Substitutions in a minibinder against an EVE domain-containing protein

The target is an EVE domain-containing protein from Sphingomonadales.

Target sequence: MDIYVFASSTLTNIWAGVGSKTWAVSRMEAGSPQEKGRRTKARKMPVGALGILYSSEDKALTVPFIVHSKPDENAEVAHIWPEKWVLPFRIKPLGNPHARMTIEQAKAKLPSFKNGQPFNNLFRVRADFAFQTSQILPDDWAILIEELAN

Starting binder sequence: MSRRVRRAKRKARRSMKQLVRSFRLLLENGLFENEEDIESFKQTVPDFKEFLKEKVRKVKEEDAQ

Modelled complex:
């Protein structure tokens, strides 16, 4: 099953995103192939898609969520986070950032890691992978929800 | 109190100021879509404070070992 994983370098930005029911991504060079590719992937993300946040600070998955709006290609967000972000979209958080699953915990608990594959093969957690899908097993998602949703 | 604990407390204070500033800016600029969103963010502030207290507590425990 496909999910969307979005990374943040700070926990504070995750808490602000959850509190505002909004997520967004970093700007890329205008007109670059990478920027155009990201817009194309952002357009493919449907309302109702399943997502999860990743904290680079804690090396942990947190806050499963539902996508509640299409990304706005014409918007910048300047008041939720200290940085300016683009492609904002609404989220319905399914959990609280208090609950986290570290990379080590995920490797121990999720069925997809029984064959020893790297965490980054399963979860597309780099910032430049924004709006890419991560393909996980339904049983992986079931465990993520059991541990992280409330 | 150790240097590690002082550093963790300072980081927690800065993080809290950042979140409170975000709430204030959204409120002052009328950028919340509705009252439910205002209440949601308002509840996030004390929840984050509790989370930061727990992070500092864990640093104190590690430092005592």
């Amino acid at each position: 099953m496909d999910i969307y994983v979005f990374a943040s370098s700070t926990l504070t930005n995750i808490w602000a995103g959850v509190g505002s029911k909004t997520w967004a991504v970093s700007r890329m060079e205008a007109g670059s192939p990478q920027e155009k590719g990201r817009r194309t992937k952002a357009r493919k993300m449907p309302v109702g898609a399943l997502g999860i946040l990743y904290s680079s600070e804690d090396k942990a998955l947190t806050v499963p969520f539902i996508v509640h709006s299409k990304p706005d290609e014409n918007a910048e967000v300047a008041h939720i986070w200290p940085e300016k972000w683009v492609l904002p979209f609404r989220i319905k958080p399914l959990g609280n950032p208090h609950a986290r699953m570290t990379i080590e915990q995920a490797k121990a608990k999720l069925p997809s890691f029984k064959n020893g594959q790297p965490f980054n093969n399963l979860f597309r957690v780099r910032a430049d992978f924004a709006f890419q899908t991560s393909q996980i097993l339904p049983d992986d998602w079931a465990i993520l929800i059991e541990e992280l949703a409330n | 109190m150790s240097r590690r604990v002082r550093r963790a407390k300072r980081k927690a204070r800065r993080s809290m100021k950042q979140l409170v500033r975000s709430f204030r800016l959204l409120l002052e600029n009328g950028l919340f879509e509705n009252e439910e969103d205002i209440e949601s963010f308002k509840q996030t502030v004390p929840d984050f404070k509790e989370f930061l207290k727990e992070k500092v507590r864990k640093v104190k425990e590690e430092d005592a070992q």

All structures and all effects of sequence changes are computed predictions, not measurements.

1. Consider L19V + S22A in the binder's first helix. Does it raise, lower, or preserve predicted binding? Result: Lowers it sharply, so the starting design remains the parent sequence. Binder Ser22 hydrogen-bonds to the backbone of target Ile80, which alanine's side chain cannot do. Both new residues settle against target Trp15, and binder Lys55 loses its salt bridge to target Asp58. The missing hydroxyl may matter, but either substitution could be responsible.

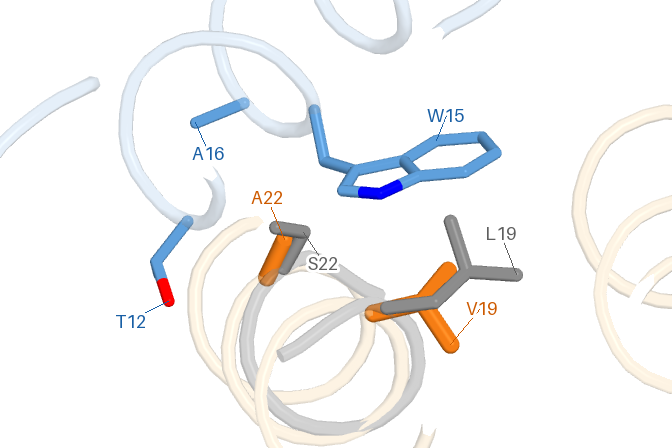
L19V + S22A near target Thr12, Trp15 and Ala16, with the old binder laid onto the new pose, old side chains gray, new ones orange and target residues blue. Here and below, any dashes link polar atoms that lie close in one sampled model; the text counts only contacts that most of the models share.

2. Suppose L31A + F51W enters the binder's loop and second helix. What happens to predicted binding? Result: It decreases greatly, and the parent sequence stays. Binder Phe51 nestles among target Leu11, Trp15, His98 and Arg100. The bulkier tryptophan loses Arg100, while alanine at binder position 31 only grazes target His79. Poorer packing at either site could explain the drop.

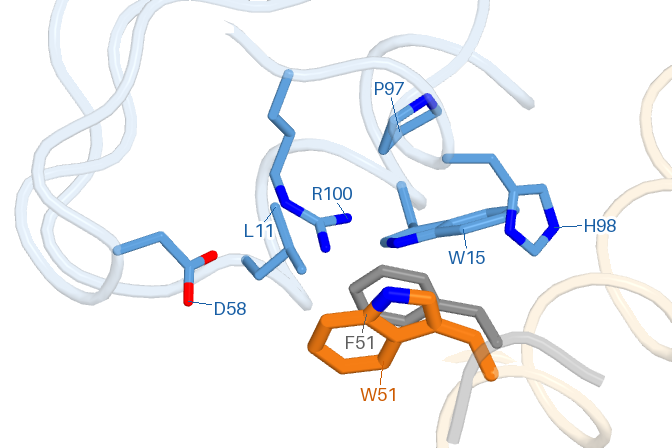
F51W among target Leu11, Trp15, His98 and Arg100.

3. Does L26F + S40V, one substitution in each helix, raise, lower, or preserve modelled binding? Result: Lowers it substantially, so the pair is discarded. Binder Phe26 keeps leucine's contact with target Ile80 and adds target Ser20. Binder Ser40 only brushes target Gly19 and Lys21, and valine finds no lasting partner. Binder Glu33 stops resting against target Arg90, but these modest changes do not explain so large a loss.

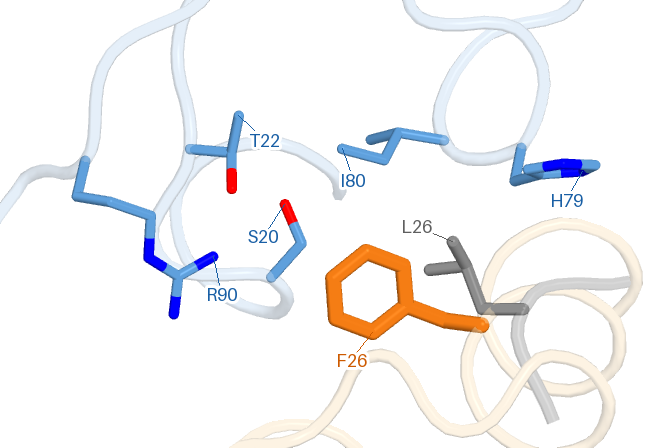
L26F beside target Ser20, His79 and Ile80.

4. How does S15D + R21K, in the first helix, rate for predicted binding: helps, hurts, or neutral? Result: Helps, and this variant becomes the parent sequence. Binder Asp15 keeps serine's hydrogen bond to target Thr12 and also fits against that residue, despite the like charge of target Glu57 nearby. Binder Phe41 gains target Ala16. Binder position 21 has no stable target contact before or after, so Asp15 is the likelier contributor, though it is not tested alone.

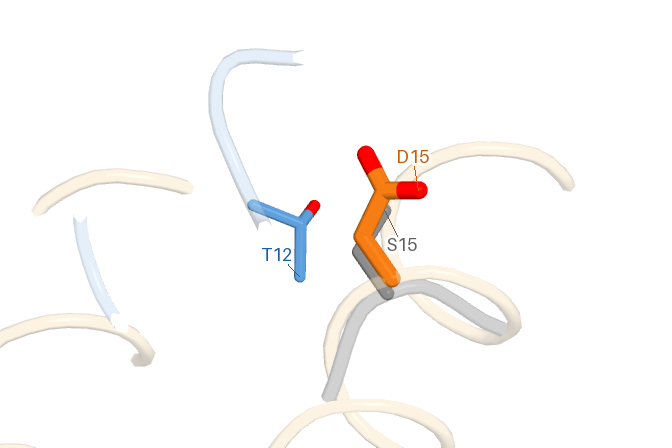
S15D next to target Thr12.

5. Would you keep or drop F51N + K55M, both in the second helix? Result: Drop it; predicted binding suffers badly. The variant cannot be placed reliably on the target, so its contacts are unknown. It gives up both the Phe51 ring and the Lys55 charge that pairs with target Asp58. Small, polar asparagine is probably a poor partner for target Leu11 and Trp15.

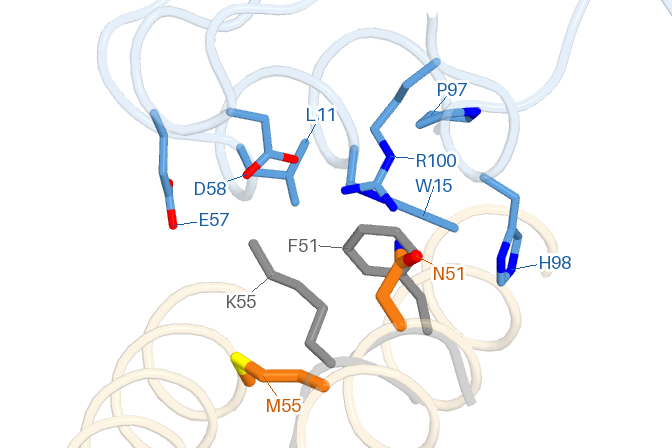
F51N + K55M laid onto the earlier pose, near target Leu11, Trp15, Asp58 and Arg100.

6. Consider D15N + L31Q, in the first helix and loop. Does it raise, lower, or preserve predicted binding? Result: Roughly preserves it, and the parent sequence is unchanged. Binder Asn15 retains both the hydrogen bond and the packing with target Thr12, without a negative charge near target Glu57. Binder Gln31 only skims target Ala78 and His79. Both substitutions may be tolerated, or their effects may cancel.

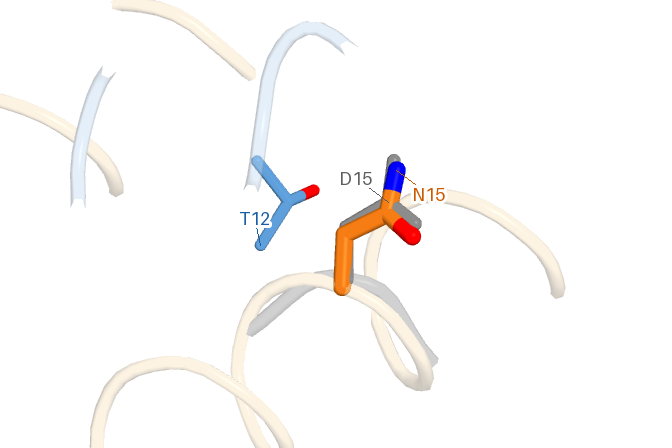
D15N next to target Thr12.

7. Suppose L26R + F51L is introduced, one in each helix. What happens to computed binding? Result: It falls steeply, and neither substitution is kept. Binder Arg26 holds on to target His79 and Ile80 and adds target Ser20. Binder Leu51 loses target Arg100, while binder Phe41 and Thr44 lose target Ala16 and Gly19, respectively. Leucine may be too small to replace the ring, although the new charge at position 26 could also be costly.

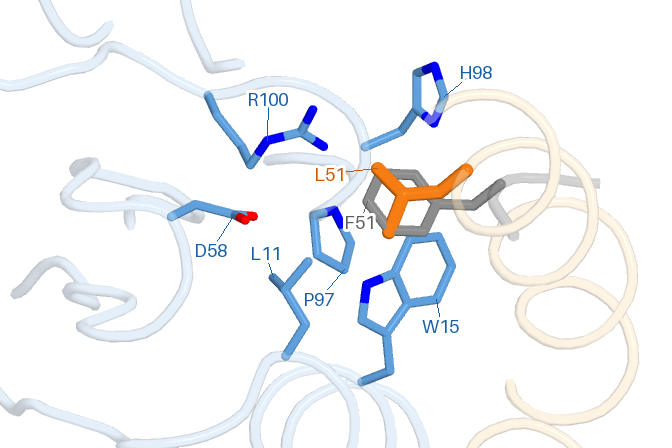
F51L among target Leu11, Trp15, His98 and Arg100.

8. Does L25N + F48M, again one in each helix, raise, lower, or preserve predicted binding? Result: Lowers it, so the parent sequence stands. Binder position 25 still meets target His79. Binder Met48 keeps phenylalanine's partners, target Thr12 and Trp15, and also reaches target Leu11, but binder Asp47 loses its backbone hydrogen bond with target His98. A flexible chain may cover this surface less well than a flat ring, though the pair leaves that uncertain.

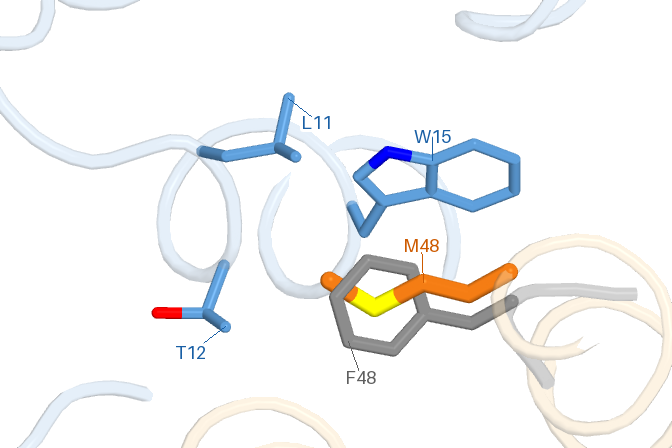
F48M beside target Leu11, Thr12 and Trp15.

9. How does K11M + Q18N, in the first helix, rate for modelled binding: helps, hurts, or neutral? Result: Hurts a great deal, and the pair is set aside. Uncharged methionine cannot maintain binder Lys11's salt bridge to target Glu57. Binder Asn18, one carbon shorter than glutamine, still reaches target Pro82 but loses target Thr12 and the hydrogen bond to target Asn13. Either polar link could be important.

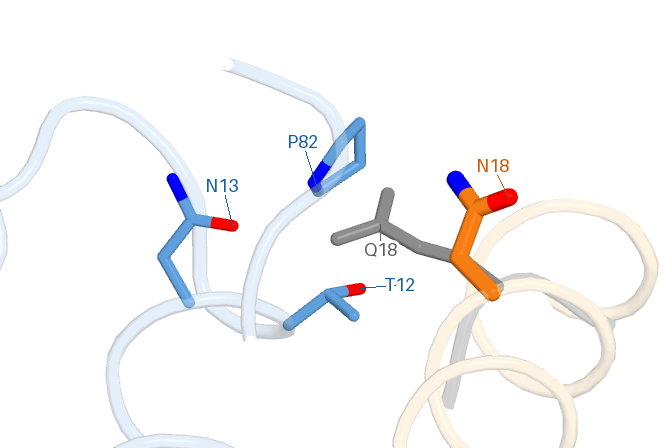
Q18N near target Thr12, Asn13 and Pro82.

10. Would you keep or drop L25D + E33R, in the first helix and loop? Result: Keep it; predicted binding improves, making this the parent sequence. Binder Asp25 lies against target His79, as leucine does. Binder Arg33 still touches target Arg90, but a salt bridge gives way to two neighbouring positive charges, and binder Asp47 loses its backbone hydrogen bond with target His98. The contacts do not explain the gain, and neither substitution can be credited alone.

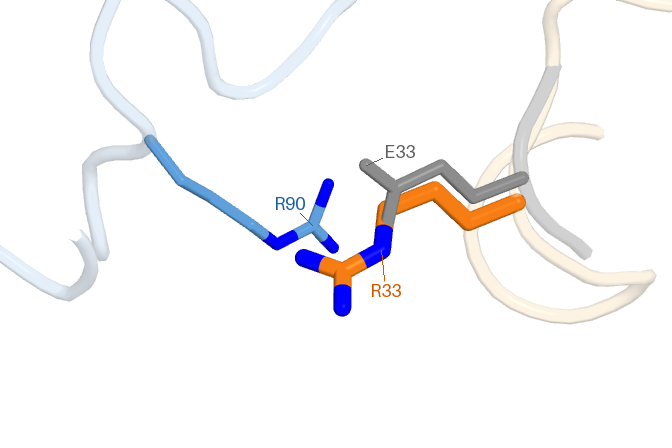
E33R beside target Arg90.

11. Consider L19M + F51V, one in each helix. Does it raise, lower, or preserve expected binding? Result: Lowers it severely, and the variant is rejected. No dependable bound arrangement emerges. In the parent sequence, Leu19 covers target Trp15 and Ala16, and Phe51 meets the same tryptophan. Changing both may disrupt this hydrophobic cluster, particularly as valine is short and less suited to helices.

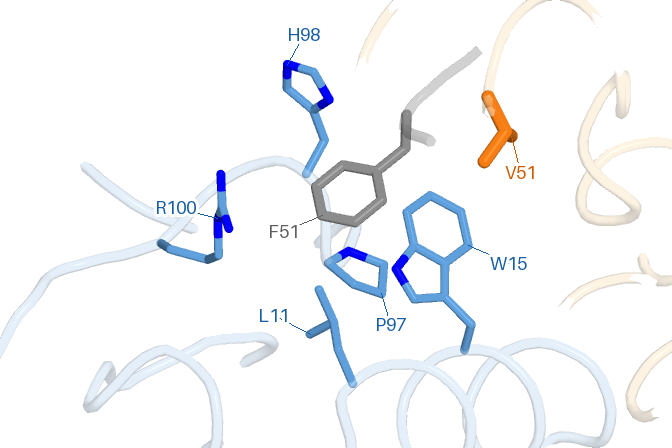
F51V laid onto the earlier pose, near target Leu11, Trp15, His98 and Arg100.

12. Suppose F51T + K55Y enters the second helix. What happens to predicted binding? Result: It decreases greatly, and the parent sequence stays. The variant's placement is too uncertain to assign contacts. Threonine offers much less nonpolar surface than binder Phe51, and tyrosine cannot reproduce binder Lys55's salt bridges, now with both target Glu57 and Asp58. As in trial 5, ring and charge disappear together, so their shares are unknown.

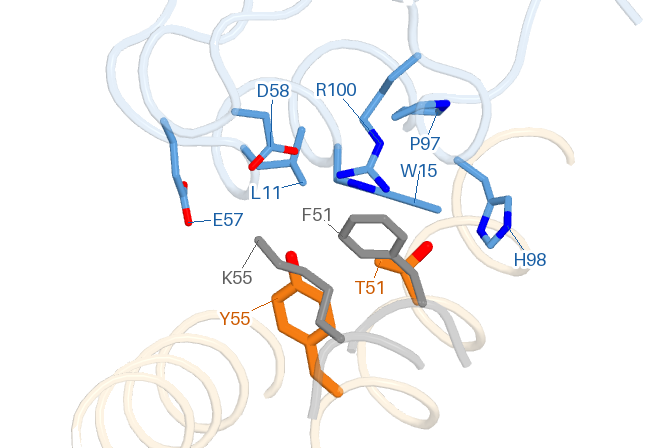
F51T + K55Y laid onto the earlier pose, near target Trp15, Glu57, Asp58 and Arg100.

13. Does D15Y + R33E, in the first helix and loop, raise, lower, or preserve computed binding? Result: Lowers it sharply, so neither is carried forward. The binder docks differently: its Tyr15 meets target Leu94, Trp141 and Ile145, and its Glu33 pairs with target Lys70. Because Glu33 is compatible with the original site in earlier designs, a plausible cause is that tyrosine is too bulky beside target Thr12.

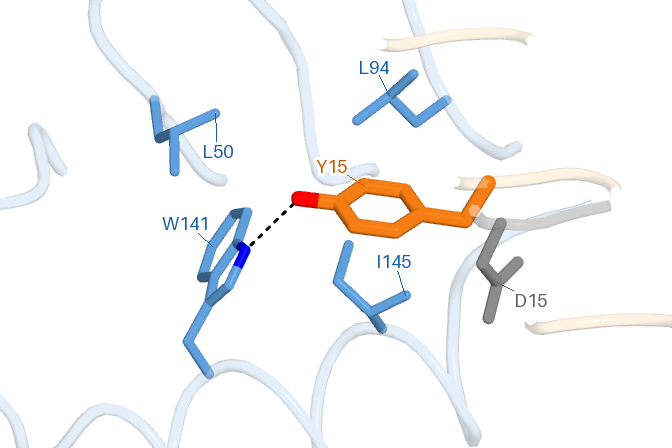
D15Y near target Leu94, Trp141 and Ile145, with the old binder laid onto the new pose.

14. How does L19A + R33Y, in the first helix and loop, rate for predicted binding: helps, hurts, or neutral? Result: Hurts badly, and the pair is discarded. Binder Tyr33 stays against target Arg90, but binder Ala19 no longer reaches target Trp15 and Ala16, which now meet binder Phe23. Binder Asp15 and Gln18 lose their hydrogen bonds to target Thr12 and Asn13. This suggests that the first helix shifts when leucine's bulk is removed.

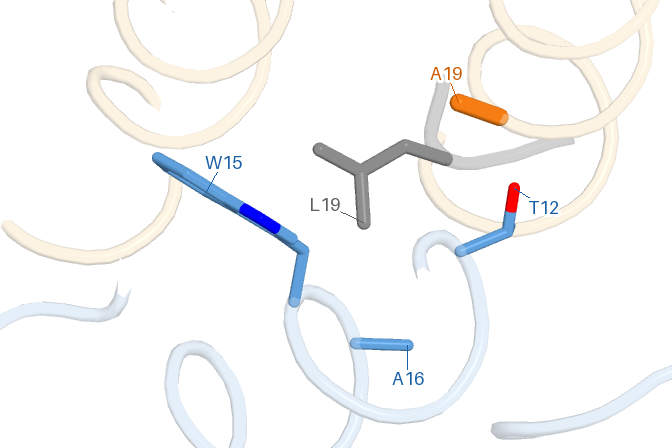
L19A near target Thr12, Trp15 and Ala16.

15. Would you keep or drop E36K + F51Y, both in the second helix? Result: Drop it; predicted binding suffers. Binder Tyr51 retains phenylalanine's partners and adds a hydrogen bond to target Asp58, while binder Asp15 loses its own to target Thr12. Binder position 36 gives up a faint contact with target Lys21. The cost might come from reversing the charge near that lysine or from stripping water off the new hydroxyl.

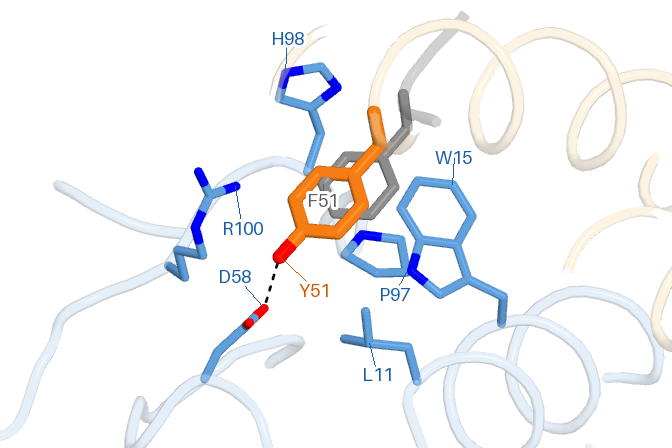
F51Y among target Leu11, Trp15, Asp58, His98 and Arg100.

16. Consider R33D + F48Q, in the loop and second helix. Does it raise, lower, or preserve modelled binding? Result: Lowers it greatly, and the parent sequence stands. The binder has no trustworthy position on the target. An acidic residue is tolerated at binder position 33 in the starting design, so suspicion falls more on polar glutamine replacing the Phe48 ring against target Thr12 and Trp15.

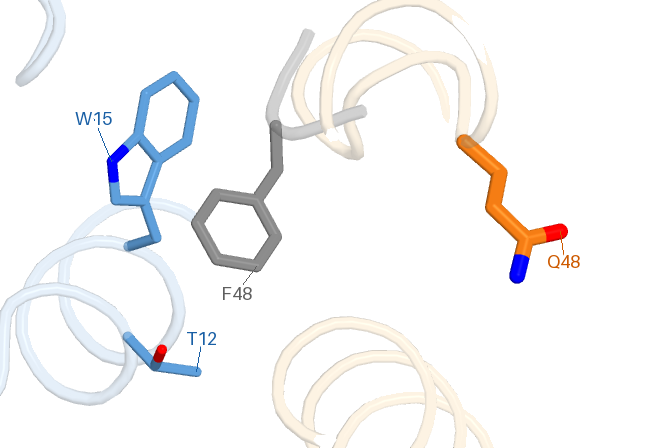
F48Q laid onto the earlier pose, beside target Thr12 and Trp15.

17. Suppose D25N + F51W is introduced, one in each helix. What happens to predicted binding? Result: It decreases, and the variant is not kept. Binder Asn25 still touches target His79, and binder Trp51 retains all of phenylalanine's partners, although binder Leu26 slips away from that histidine. The contacts reveal little; the lost negative charge or the larger ring could be responsible.

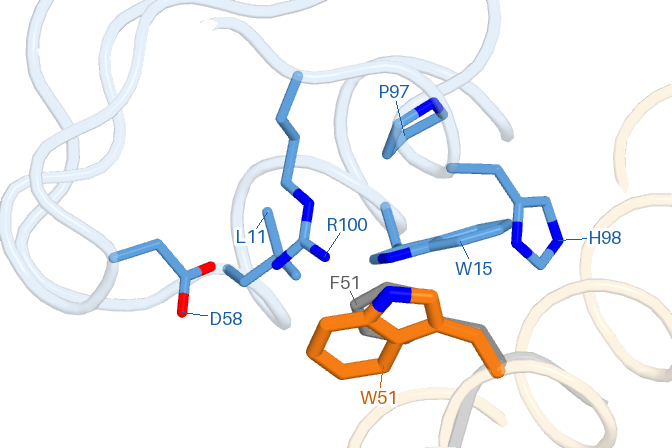
F51W among target Leu11, Trp15, His98 and Arg100.

The best design overall comes from trial 10. It carries S15D + R21K + L25D + E33R, has a confidently modelled interface and is predicted to bind better than the start.

Final binder sequence: MSRRVRRAKRKARRDMKQLVKSFRDLLENGLFRNEEDIESFKQTVPDFKEFLKEKVRKVKEEDAQ

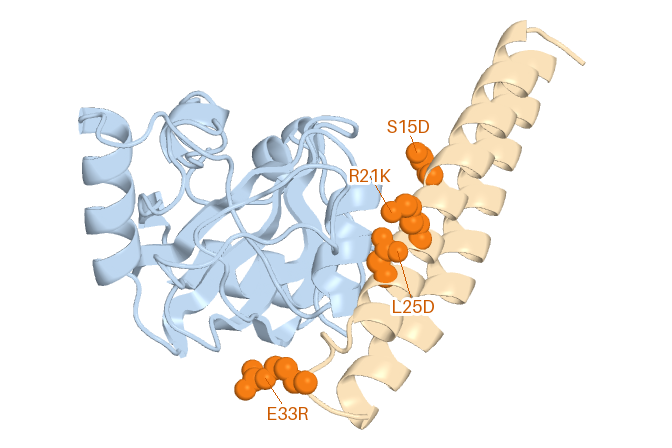
The final complex, with the target pale blue, the binder pale orange and side chains that differ from the start as orange spheres.

For this target, the predictions favor a hydrophobic cluster of binder Leu19, Phe48 and Phe51 around target Trp15. Every variant that alters these positions fares worse, even with another aromatic residue at 51. Since substitutions always come in pairs, each position's role remains an inference.

Around that cluster, the favored designs keep binder Lys11 and Lys55 facing the acidic patch of target Glu57 and Asp58, Gln18 reaching target Asn13, and Ser22 bonding to the backbone of target Ile80. Binder position 15 suits a compact hydrogen-bonding residue, aspartate or perhaps asparagine, against target Thr12. Binder Leu26 is best retained beside target Ile80, and binder Asp25 and Arg33 are favored together for reasons the contacts leave open.

The predictions argue against small or polar residues in the hydrophobic cluster, a bulky ring at binder position 15, and shortening or neutralizing the side chains that link to target Asn13, Glu57 and Asp58.